Researcher: The target is a DUF211 domain-containing protein from Nitrososphaerota: MPCSSGRRFSAARLPGFRFNAFNLVHLTLPRSVKGGVSKHPPSLARLVLDILKPHVPDLIDFCRALSAVDGVRRVSAVVVEVDVETDTVKITIEGRDIDFEKVREKVKEMGAAVHSVDEVVFEQ

The starting minibinder is: QKIRKEVEIENDKETGDYAMRRIYKDENGKILYYDIELESKDPEKIKEFEEEKERIKKEIESQ

Predicted structure:
Amino acid sequence: MPCSSGRRFSAARLPGFRFNAFNLVHLTLPRSVKGGVSKHPPSLARLVLDILKPHVPDLIDFCRALSAVDGVRRVSAVVVEVDVETDTVKITIEGRDIDFEKVREKVKEMGAAVHSVDEVVFEQ
Amino acid sequence: QKIRKEVEIENDKETGDYAMRRIYKDENGKILYYDIELESKDPEKIKEFEEEKERIKKEIESQ
Repeated sequence: MPCSSGRRFSAARLPGFRFNAFNLVHLTLPRSVKGGVSKHPPSLARLVLDILKPHVPDLIDFCRALSAVDGVRRVSAVVVEVDVETDTVKITIEGRDIDFEKVREKVKEMGAAVHSVDEVVFEQ
Repeated sequence: QKIRKEVEIENDKETGDYAMRRIYKDENGKILYYDIELESKDPEKIKEFEEEKERIKKEIESQ
């Protein structure tokens, strides 16, 4: 059954795409379009992030904190590499109208860094 | 020793439903540890959750 409610958009899967410096502008959606048709701006529905996380907080607490961010309904995480001081974690965040700025703030508050944005999906 | 740690949290703020799953696996995909939590008043979610627990228990027993 095709997804009838949204359009998949996955910019983070392109070769060479890097999240080098913090740049919120390219993840900020435009406001609603005018013209007599009620058309809401696309909603950020899914993020896949590669995160460098200190060992503390543990993974469940880290994910629980992210799940509390506005627009987030589901957080899935897999530890992909464990180093002496950090874990490399692939995190999938799903929801409706996810506030990416607050996701980044929460990640930073917990001492972690977003290494890359691997997938971004907007839905109407 | 290579342990794959997987975590999933559902947090539905409109219903108050909350679910947590934590699964640790070895390199071959064998489940070493499974821990799940559910907070919900929805009988259908509770039933699905109990069925999931039983399925995973049986999978672990067959490994």

Modeller: Every structure here, and every gain, loss or lack of change, is a computed estimate rather than a measurement.

Researcher: The first step is Lys13→Ala in the binder. Is this variant predicted to hold onto the target as well as before?

Modeller: No, it is predicted to hold on far less well. Lys13, in a binder loop, hydrogen-bonds to the backbone of target Ser67, Val69 and Val72 and rests against Ala68. Alanine has no amino group to offer those backbone oxygens, which probably explains why no reliable binding arrangement emerges. The starting design remains the baseline.

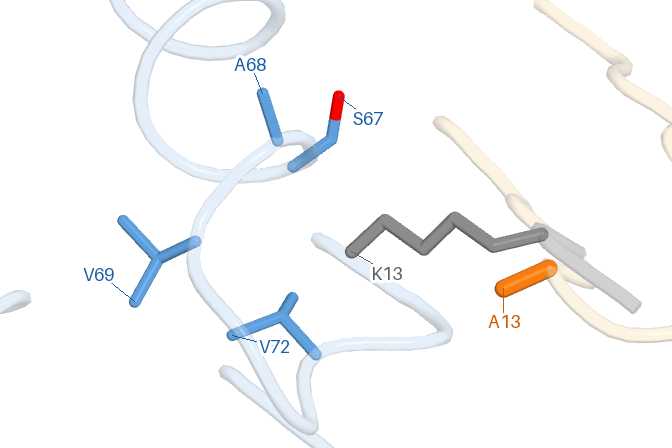
Lys13→Ala beside target Ser67, Ala68, Val69 and Val72, with the old side chain gray, the new one orange and target residues blue. Only one of the repeated predictions is pictured each time, with dashes for its possible hydrogen bonds; the text follows the consensus of the predictions, so the two can differ.

Researcher: Does Glu6→Asp/Asn11→Gln improve predicted recognition of the target?

Modeller: No, predicted recognition worsens sharply. In the binder's first strand, Glu6 lies against target Val78, while Asn11 hydrogen-bonds to target Ser67, including its backbone, and pairs backbones with Arg73. The variant cannot be placed with confidence. Both mutations keep the functional group but alter its reach, suggesting that length matters at one or both positions.

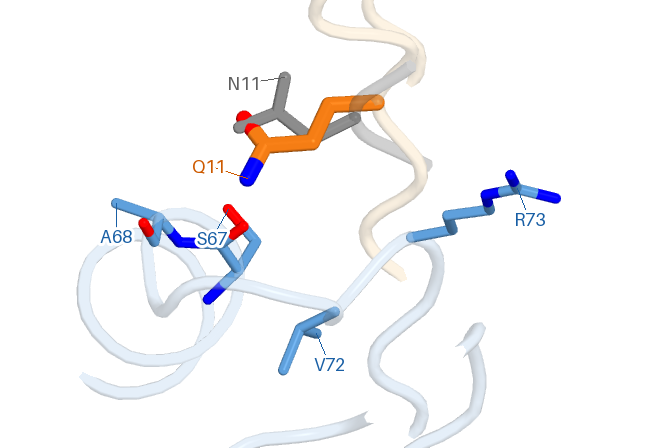
Asn11→Gln laid onto the baseline pose, near target Ser67 and Arg73.

Researcher: Would the Glu6→Ile/Glu8→Gln/Asn11→Glu variant outcompete the baseline for the target?

Modeller: No, it would be expected to lose badly. Besides altering the residues that meet target Val78 and Ser67, it removes the charge behind binder Glu8's salt bridge to target Arg74. No dependable complex is modelled, and the three effects cannot be separated.

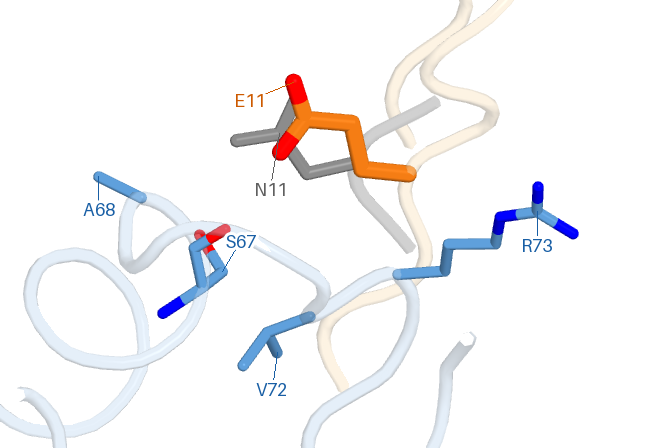
Asn11→Glu superimposed on the baseline pose, with target Ser67, Ala68, Val72 and Arg73.

Researcher: Does Ile36→Ser strengthen or weaken the modelled complex?

Modeller: It strengthens the modelled complex and joins the baseline. Position 36 is in the binder's third strand, where neither residue touches the target consistently. Elsewhere, binder Glu10 loses its packing against target Arg74. The contacts do not explain the gain.

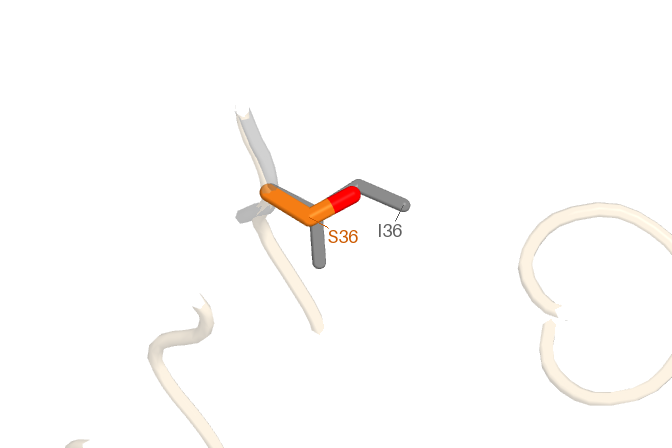
Ile36→Ser, with no target residue near enough to draw.

Researcher: I'm curious whether Ile9→Trp/Asn11→Phe is expected to leave the target bound more firmly than the baseline does.

Modeller: No, far less firmly, by prediction. Ile9, in the binder's first strand, sits against Cys63 and Arg64 of the target helix and pairs backbones with target Val75. The variant finds no convincing placement. Tryptophan may be too bulky here, and phenylalanine cannot reproduce Asn11's side-chain hydrogen bonds, so either could be responsible.

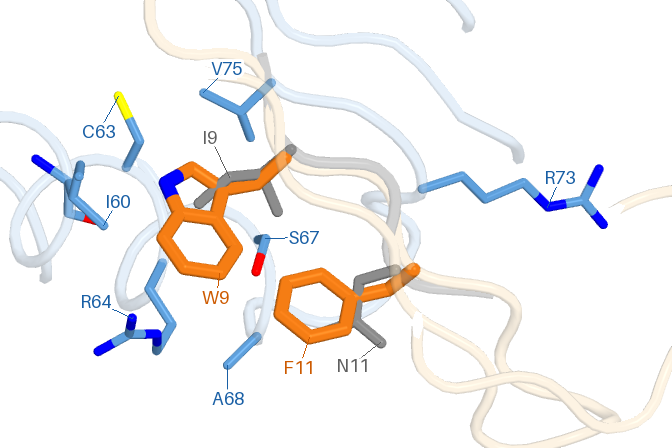
Ile9→Trp/Asn11→Phe laid onto the baseline pose, near target Cys63, Arg64, Ser67 and Val75.

Researcher: Should the Lys5→Arg/Glu10→Arg variant still hold onto the target as well as before?

Modeller: No, it is predicted to hold on less well. Binder Arg5 keeps lysine's packing and backbone hydrogen bond with target Val79. Further along the first strand, Glu10 only grazes target Arg73 and Arg74, whereas Arg10 lies against Arg74, bringing like charges together. Repulsion is a likely cause, though this step does not isolate it.

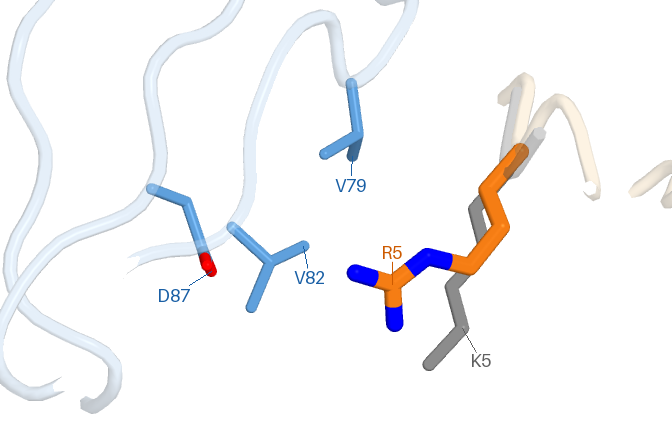
Lys5→Arg with target Val79, Val82 and Asp87.

Researcher: Does Glu10→Lys alone improve computed recognition?

Modeller: No, computed recognition worsens. Lysine makes closer contact with target Arg74 than glutamate does, and binder Ile9 gains contact with target Ile60 and Ser67. Added packing apparently cannot pay for replacing a negative charge with a positive one beside the target's arginines.

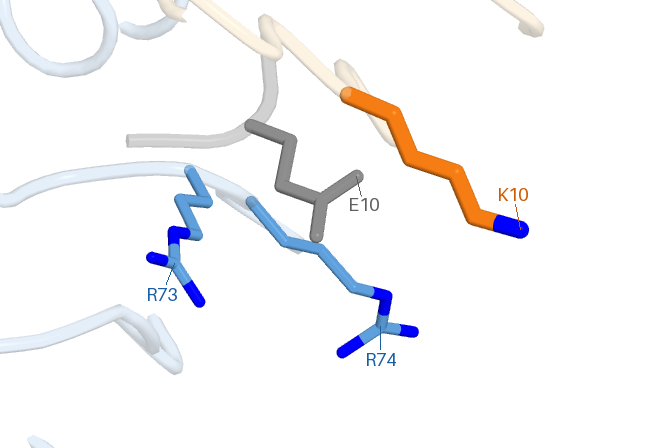
Glu10→Lys beside target Arg73 and Arg74.

Researcher: Would the Lys5→Gln variant outcompete the baseline?

Modeller: Plausibly not; they look evenly matched in the predictions. Glutamine keeps the contacts with target Val79 and also reaches Leu59. Binder Arg22 gains a salt bridge to target Asp58, binder Glu10 settles against target Arg74, and binder Ile9 trades target Arg64 for Ser67. These changes bring no clear net benefit, so the baseline keeps Lys5.

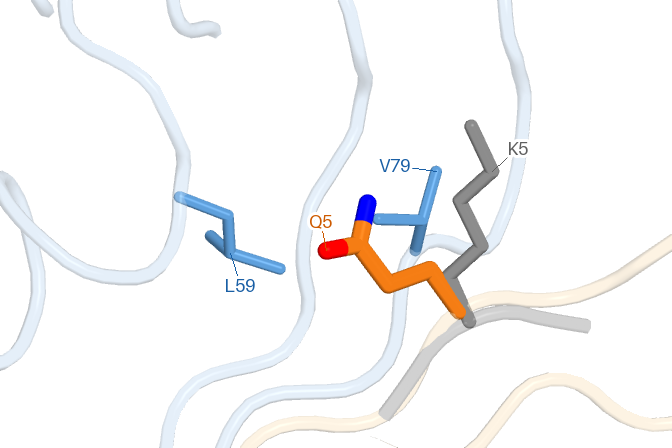
Lys5→Gln with target Leu59 and Val79.

Researcher: Does Gln1→Pro/Tyr18→Val strengthen or weaken the predicted complex?

Modeller: It strengthens the predicted complex, and both mutations are carried forward. Position 1, at the binder's tip, has no lasting target contact either way. In the second strand, Tyr18's hydrogen bond to target Arg64 gives way to valine packing against it. Binder Ile9 and Glu10 gain contact with target Ser67 and Arg74 respectively, while binder Lys13 leaves target Ala68. A smaller neighbour may suit Arg64, but proline could also contribute.

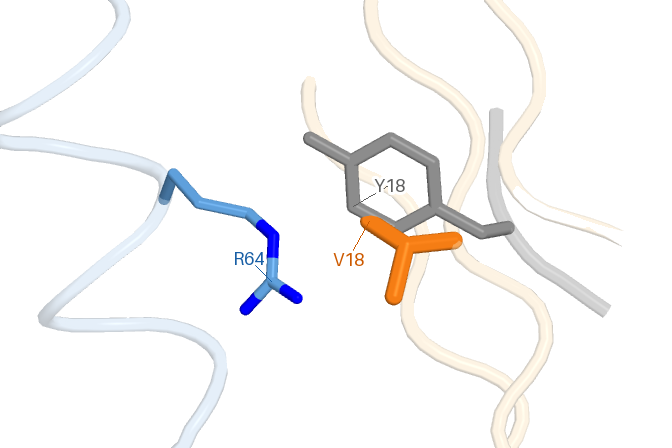
Tyr18→Val beside target Arg64.

Researcher: I'd appreciate your insight on Glu39→Tyr. Is the target predicted to be bound more firmly?

Modeller: No, the prediction is much less firmly. Glu39, in the binder's third strand, forms a salt bridge with target Arg64, while tyrosine makes no stable target contact. The binder shifts, and its Arg4, Asn11 and Val18 lose contacts with target Val78, Ser67 and Arg64 respectively. The charge pair seems to help set the binder's orientation.

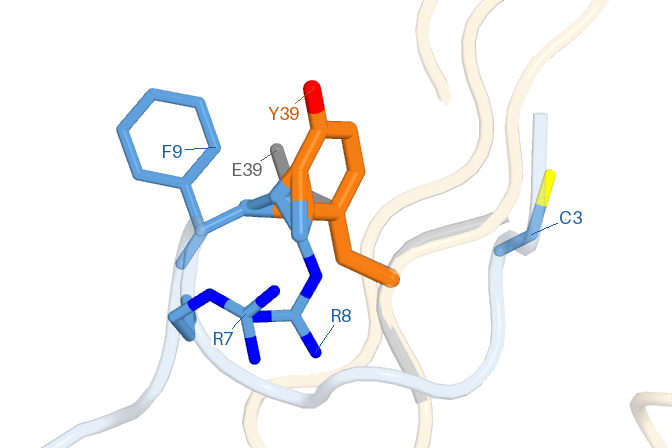
Glu39→Tyr with the old binder laid onto the new pose, near target Cys3, Arg7, Arg8 and Phe9.

Researcher: Is the Val7→Leu/Glu8→Gln variant expected to hold on as well as before?

Modeller: No, it is expected to hold on less well. Like valine, Leu7 in the first strand touches target Leu59, Ile60 and Cys63 and pairs backbones with Ala77. Gln8, however, loses the salt bridge and only brushes target Arg74. The binder moves, losing hydrogen bonds to the backbone of target Val79 and Ser67. Lost charge, extra bulk or both could be the cause.

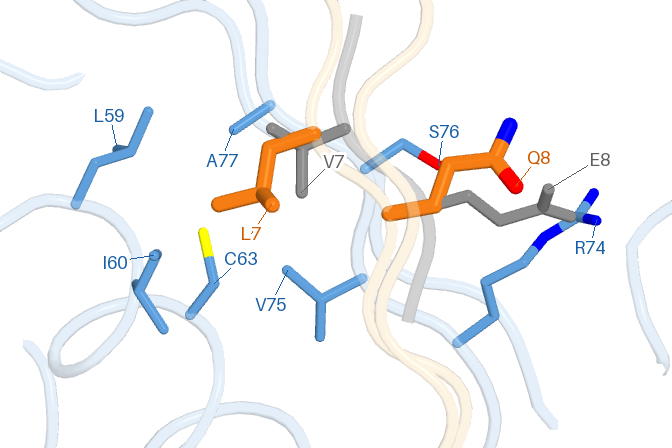
Val7→Leu/Glu8→Gln with the old binder overlaid on the new pose, near target Leu59, Ile60, Cys63 and Arg74.

Researcher: Does Val7→His/Met20→Trp/Glu39→Gln confer better modelled recognition?

Modeller: No, modelled recognition is far worse. Histidine puts a polar ring where binder Val7 meets a hydrophobic patch. Tryptophan enlarges second-strand Met20, which lies against target Ile60 and Arg64, and glutamine removes the charge that pairs Glu39 with Arg64. Any of these might explain why no trustworthy arrangement appears.

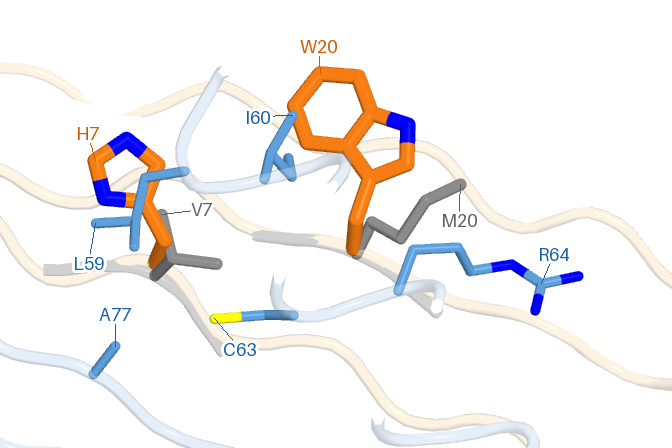
Val7→His/Met20→Trp laid onto the baseline pose, with target Leu59, Ile60, Cys63 and Arg64.

Researcher: Would the Glu8→Asp/Asn11→Phe variant outcompete the baseline?

Modeller: No, it is predicted to lose by a wide margin, and its position on the target is uncertain. Aspartate keeps Glu8's charge but may reach target Arg74 less easily. Phenylalanine again removes the amide that bonds to target Ser67, a plausible cause, though it does not change alone.

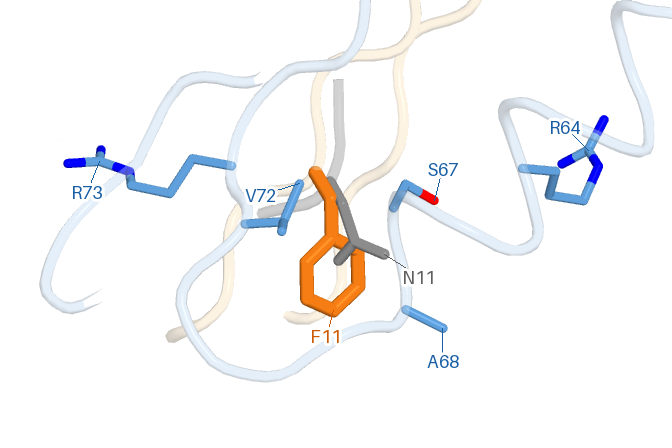
Asn11→Phe among target Arg64, Ser67, Ala68, Val72 and Arg73.

Researcher: Does Val18→Tyr/Ser40→Thr strengthen or weaken the computed complex?

Modeller: It weakens the computed complex. Tyrosine replaces valine's packing with a hydrogen bond to target Arg64, and binder Lys13 regains target Ala68. However, binder Glu39 loses its salt bridge to Arg64, and binder Ile9 leaves target Ser67. Loop position 40 has no consistent target contact with either side chain. Tyrosine may compete with Glu39 for the arginine, although an effect of threonine cannot be excluded.

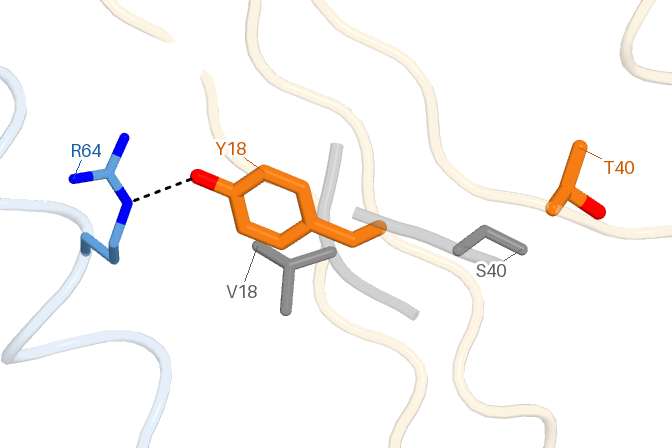
Val18→Tyr/Ser40→Thr with target Arg64.

Researcher: I'm curious about Asn11→Asp/Arg21→Ile. Do the predictions have the target bound more firmly?

Modeller: No, they have it bound less firmly. Asp11 retains the backbone pairing with target Arg73 but loses the hydrogen bonds to Ser67. Second-strand position 21 merely skims the target, at Ile60 before and Phe19 after. The binder shifts, its Lys13 losing target Val69 and its Met20 losing target Ile60. Aspartate matches asparagine's size but lacks its hydrogen-bond donor, which may be what this site needs.

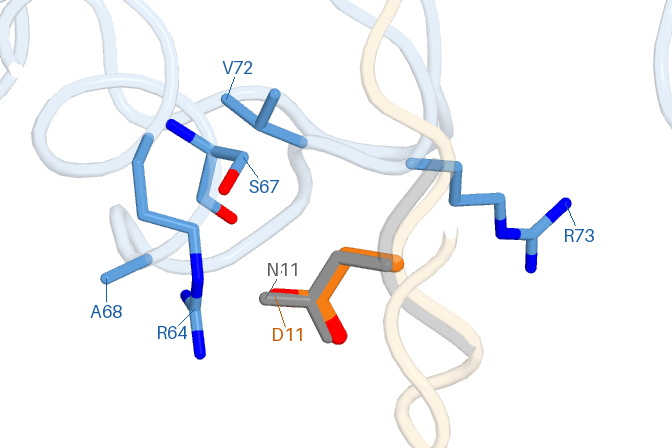
Asn11→Asp with the old binder laid onto the new pose, near target Ser67 and Arg73.

Researcher: Should the Glu6→Met/Val7→Asn variant hold on as well as the baseline?

Modeller: No, its predicted hold is weaker. Met6 lies against target Val78, as glutamate does. Asn7 keeps the contacts with target Leu59, Ile60 and Ala77 but loses Cys63. Binder Glu8 and Ile9 pick up target Ser76 and Ile60 respectively, while binder Val18 leaves target Arg64. A polar amide on the hydrophobic patch is the likelier problem, though that is an inference.

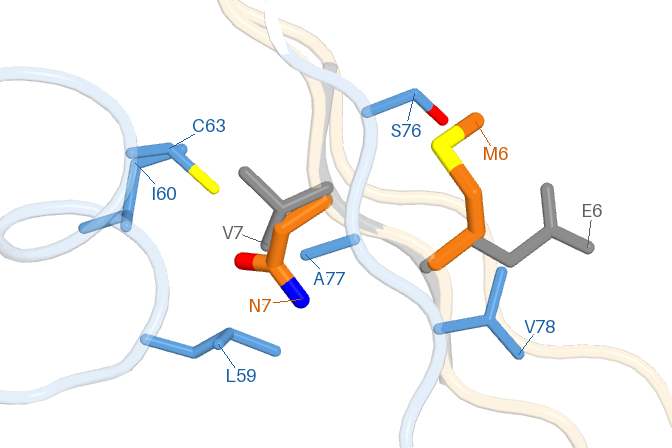
Glu6→Met/Val7→Asn with target Leu59, Ile60, Cys63 and Val78.

Researcher: Does Lys5→Gln/Met20→Gln/Ile23→Met improve predicted recognition?

Modeller: Yes, predicted recognition improves, and all three enter the baseline. Gln5 adds target Leu59 to the existing Val79 contacts. Gln20 stays against target Ile60 and hydrogen-bonds to Arg64, where methionine only packs. Position 23, also in the second strand, has no persistent target contact before or after. Binder Arg4 and Val18 lose their packing with target Val78 and Arg64 respectively. Glutamine's short hydrocarbon stem and polar tip may suit both sites, but this step cannot apportion credit.

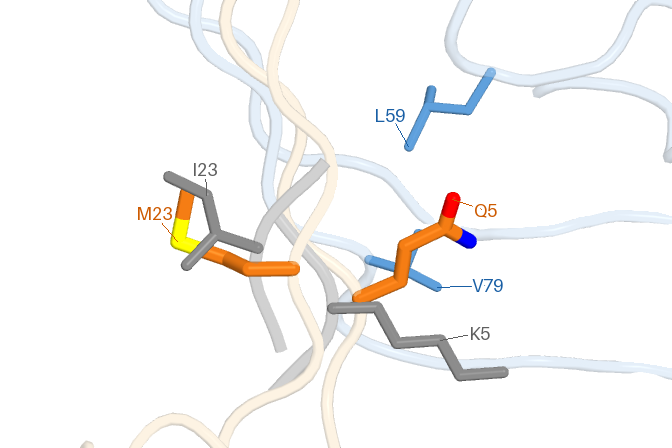
Lys5→Gln/Ile23→Met with target Leu59 and Val79.

Researcher: Would the Arg4→Leu/Gln5→Tyr/Lys13→Ile variant outcompete that baseline?

Modeller: No, it would be expected to lose heavily. First-strand Arg4 rests on target Val80, whereas leucine only grazes Val78 and Val79. Tyr5 preserves glutamine's contacts. Ile13 touches target Arg73 but gives up the hydrogen bonds to Ser67, Val69 and Val72. The binder moves, and its losses include Arg22's salt bridge to target Asp58. Given the alanine result, removing Lys13 is the leading suspect.

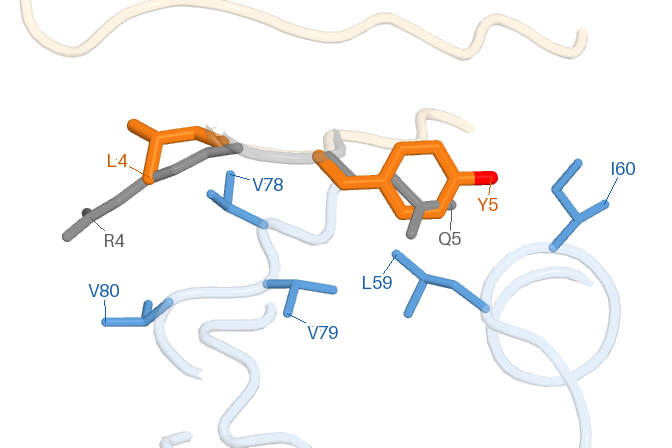
Arg4→Leu/Gln5→Tyr near target Leu59, Val78, Val79 and Val80.

Researcher: Does Gln5→Lys strengthen or weaken the modelled complex?

Modeller: It weakens the modelled complex, so Gln5 stays. Lysine retains the packing and backbone hydrogen bond with target Val79 but loses Leu59. This isolates a benefit of glutamine, perhaps through that contact. Since Lys5→Gln is neutral in an earlier baseline, its value appears to depend on the surrounding sequence.

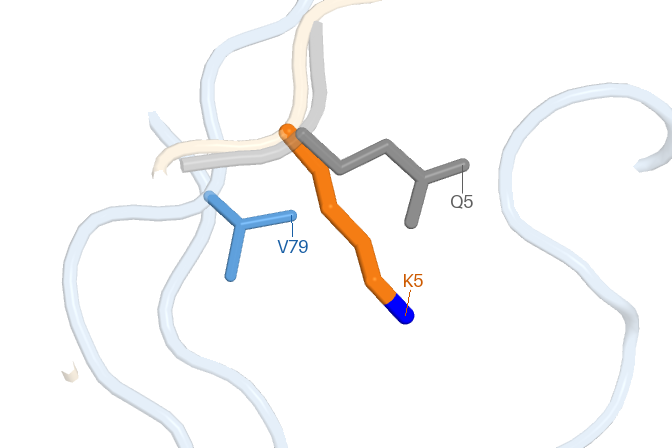
Gln5→Lys with the old binder laid onto the new pose, beside target Val79.

Researcher: Which design is best overall?

Modeller: The one carrying Gln1→Pro/Lys5→Gln/Tyr18→Val/Met20→Gln/Ile23→Met/Ile36→Ser. It is predicted to bind far better than the start, with a confidently modelled interface.

Its sequence is: PKIRQEVEIENDKETGDVAQRRMYKDENGKILYYDSELESKDPEKIKEFEEEKERIKKEIESQ

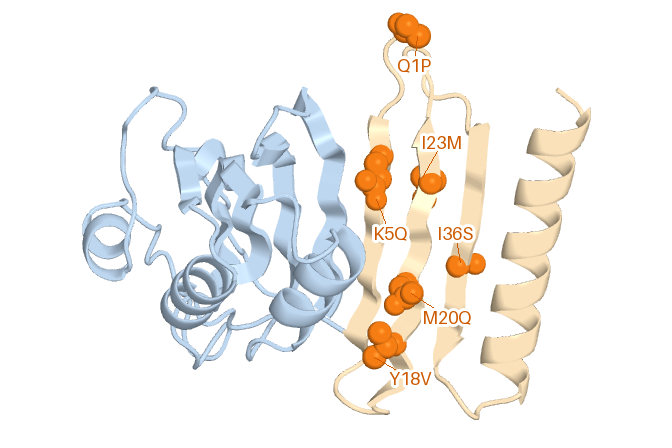
The whole final complex, with the target pale blue, the binder pale orange and side chains that differ from the start as orange spheres.

Researcher: What does this target want from a binder?

Modeller: The predictions favor a strand that pairs with the target's own, with binder positions 5, 7, 9 and 11 bonding to the backbone of target Val79, Ala77, Val75 and Arg73. Their side chains meet the target helix: glutamine at 5 against Leu59, compact hydrophobic residues at 7 and 9 around Cys63, and asparagine at 11 for Ser67. Lysine at 13 bonds to the target backbone at and just beyond the helix's end.

Around that core, they favor binder glutamates at 8 and 10 beside target Arg74, and at 39 opposite target Arg64. The best design also has a small Val18, a Gln20 that hydrogen-bonds to target Arg64, and an Arg22 paired with target Asp58, though none is tested alone.

They most clearly disfavor removing binder Lys13 or Glu39, or making position 10 positive. Replacing Asn11 or Glu8, enlarging positions 7 or 9, and making 7 polar also look unfavorable, but that evidence comes only from combined mutations.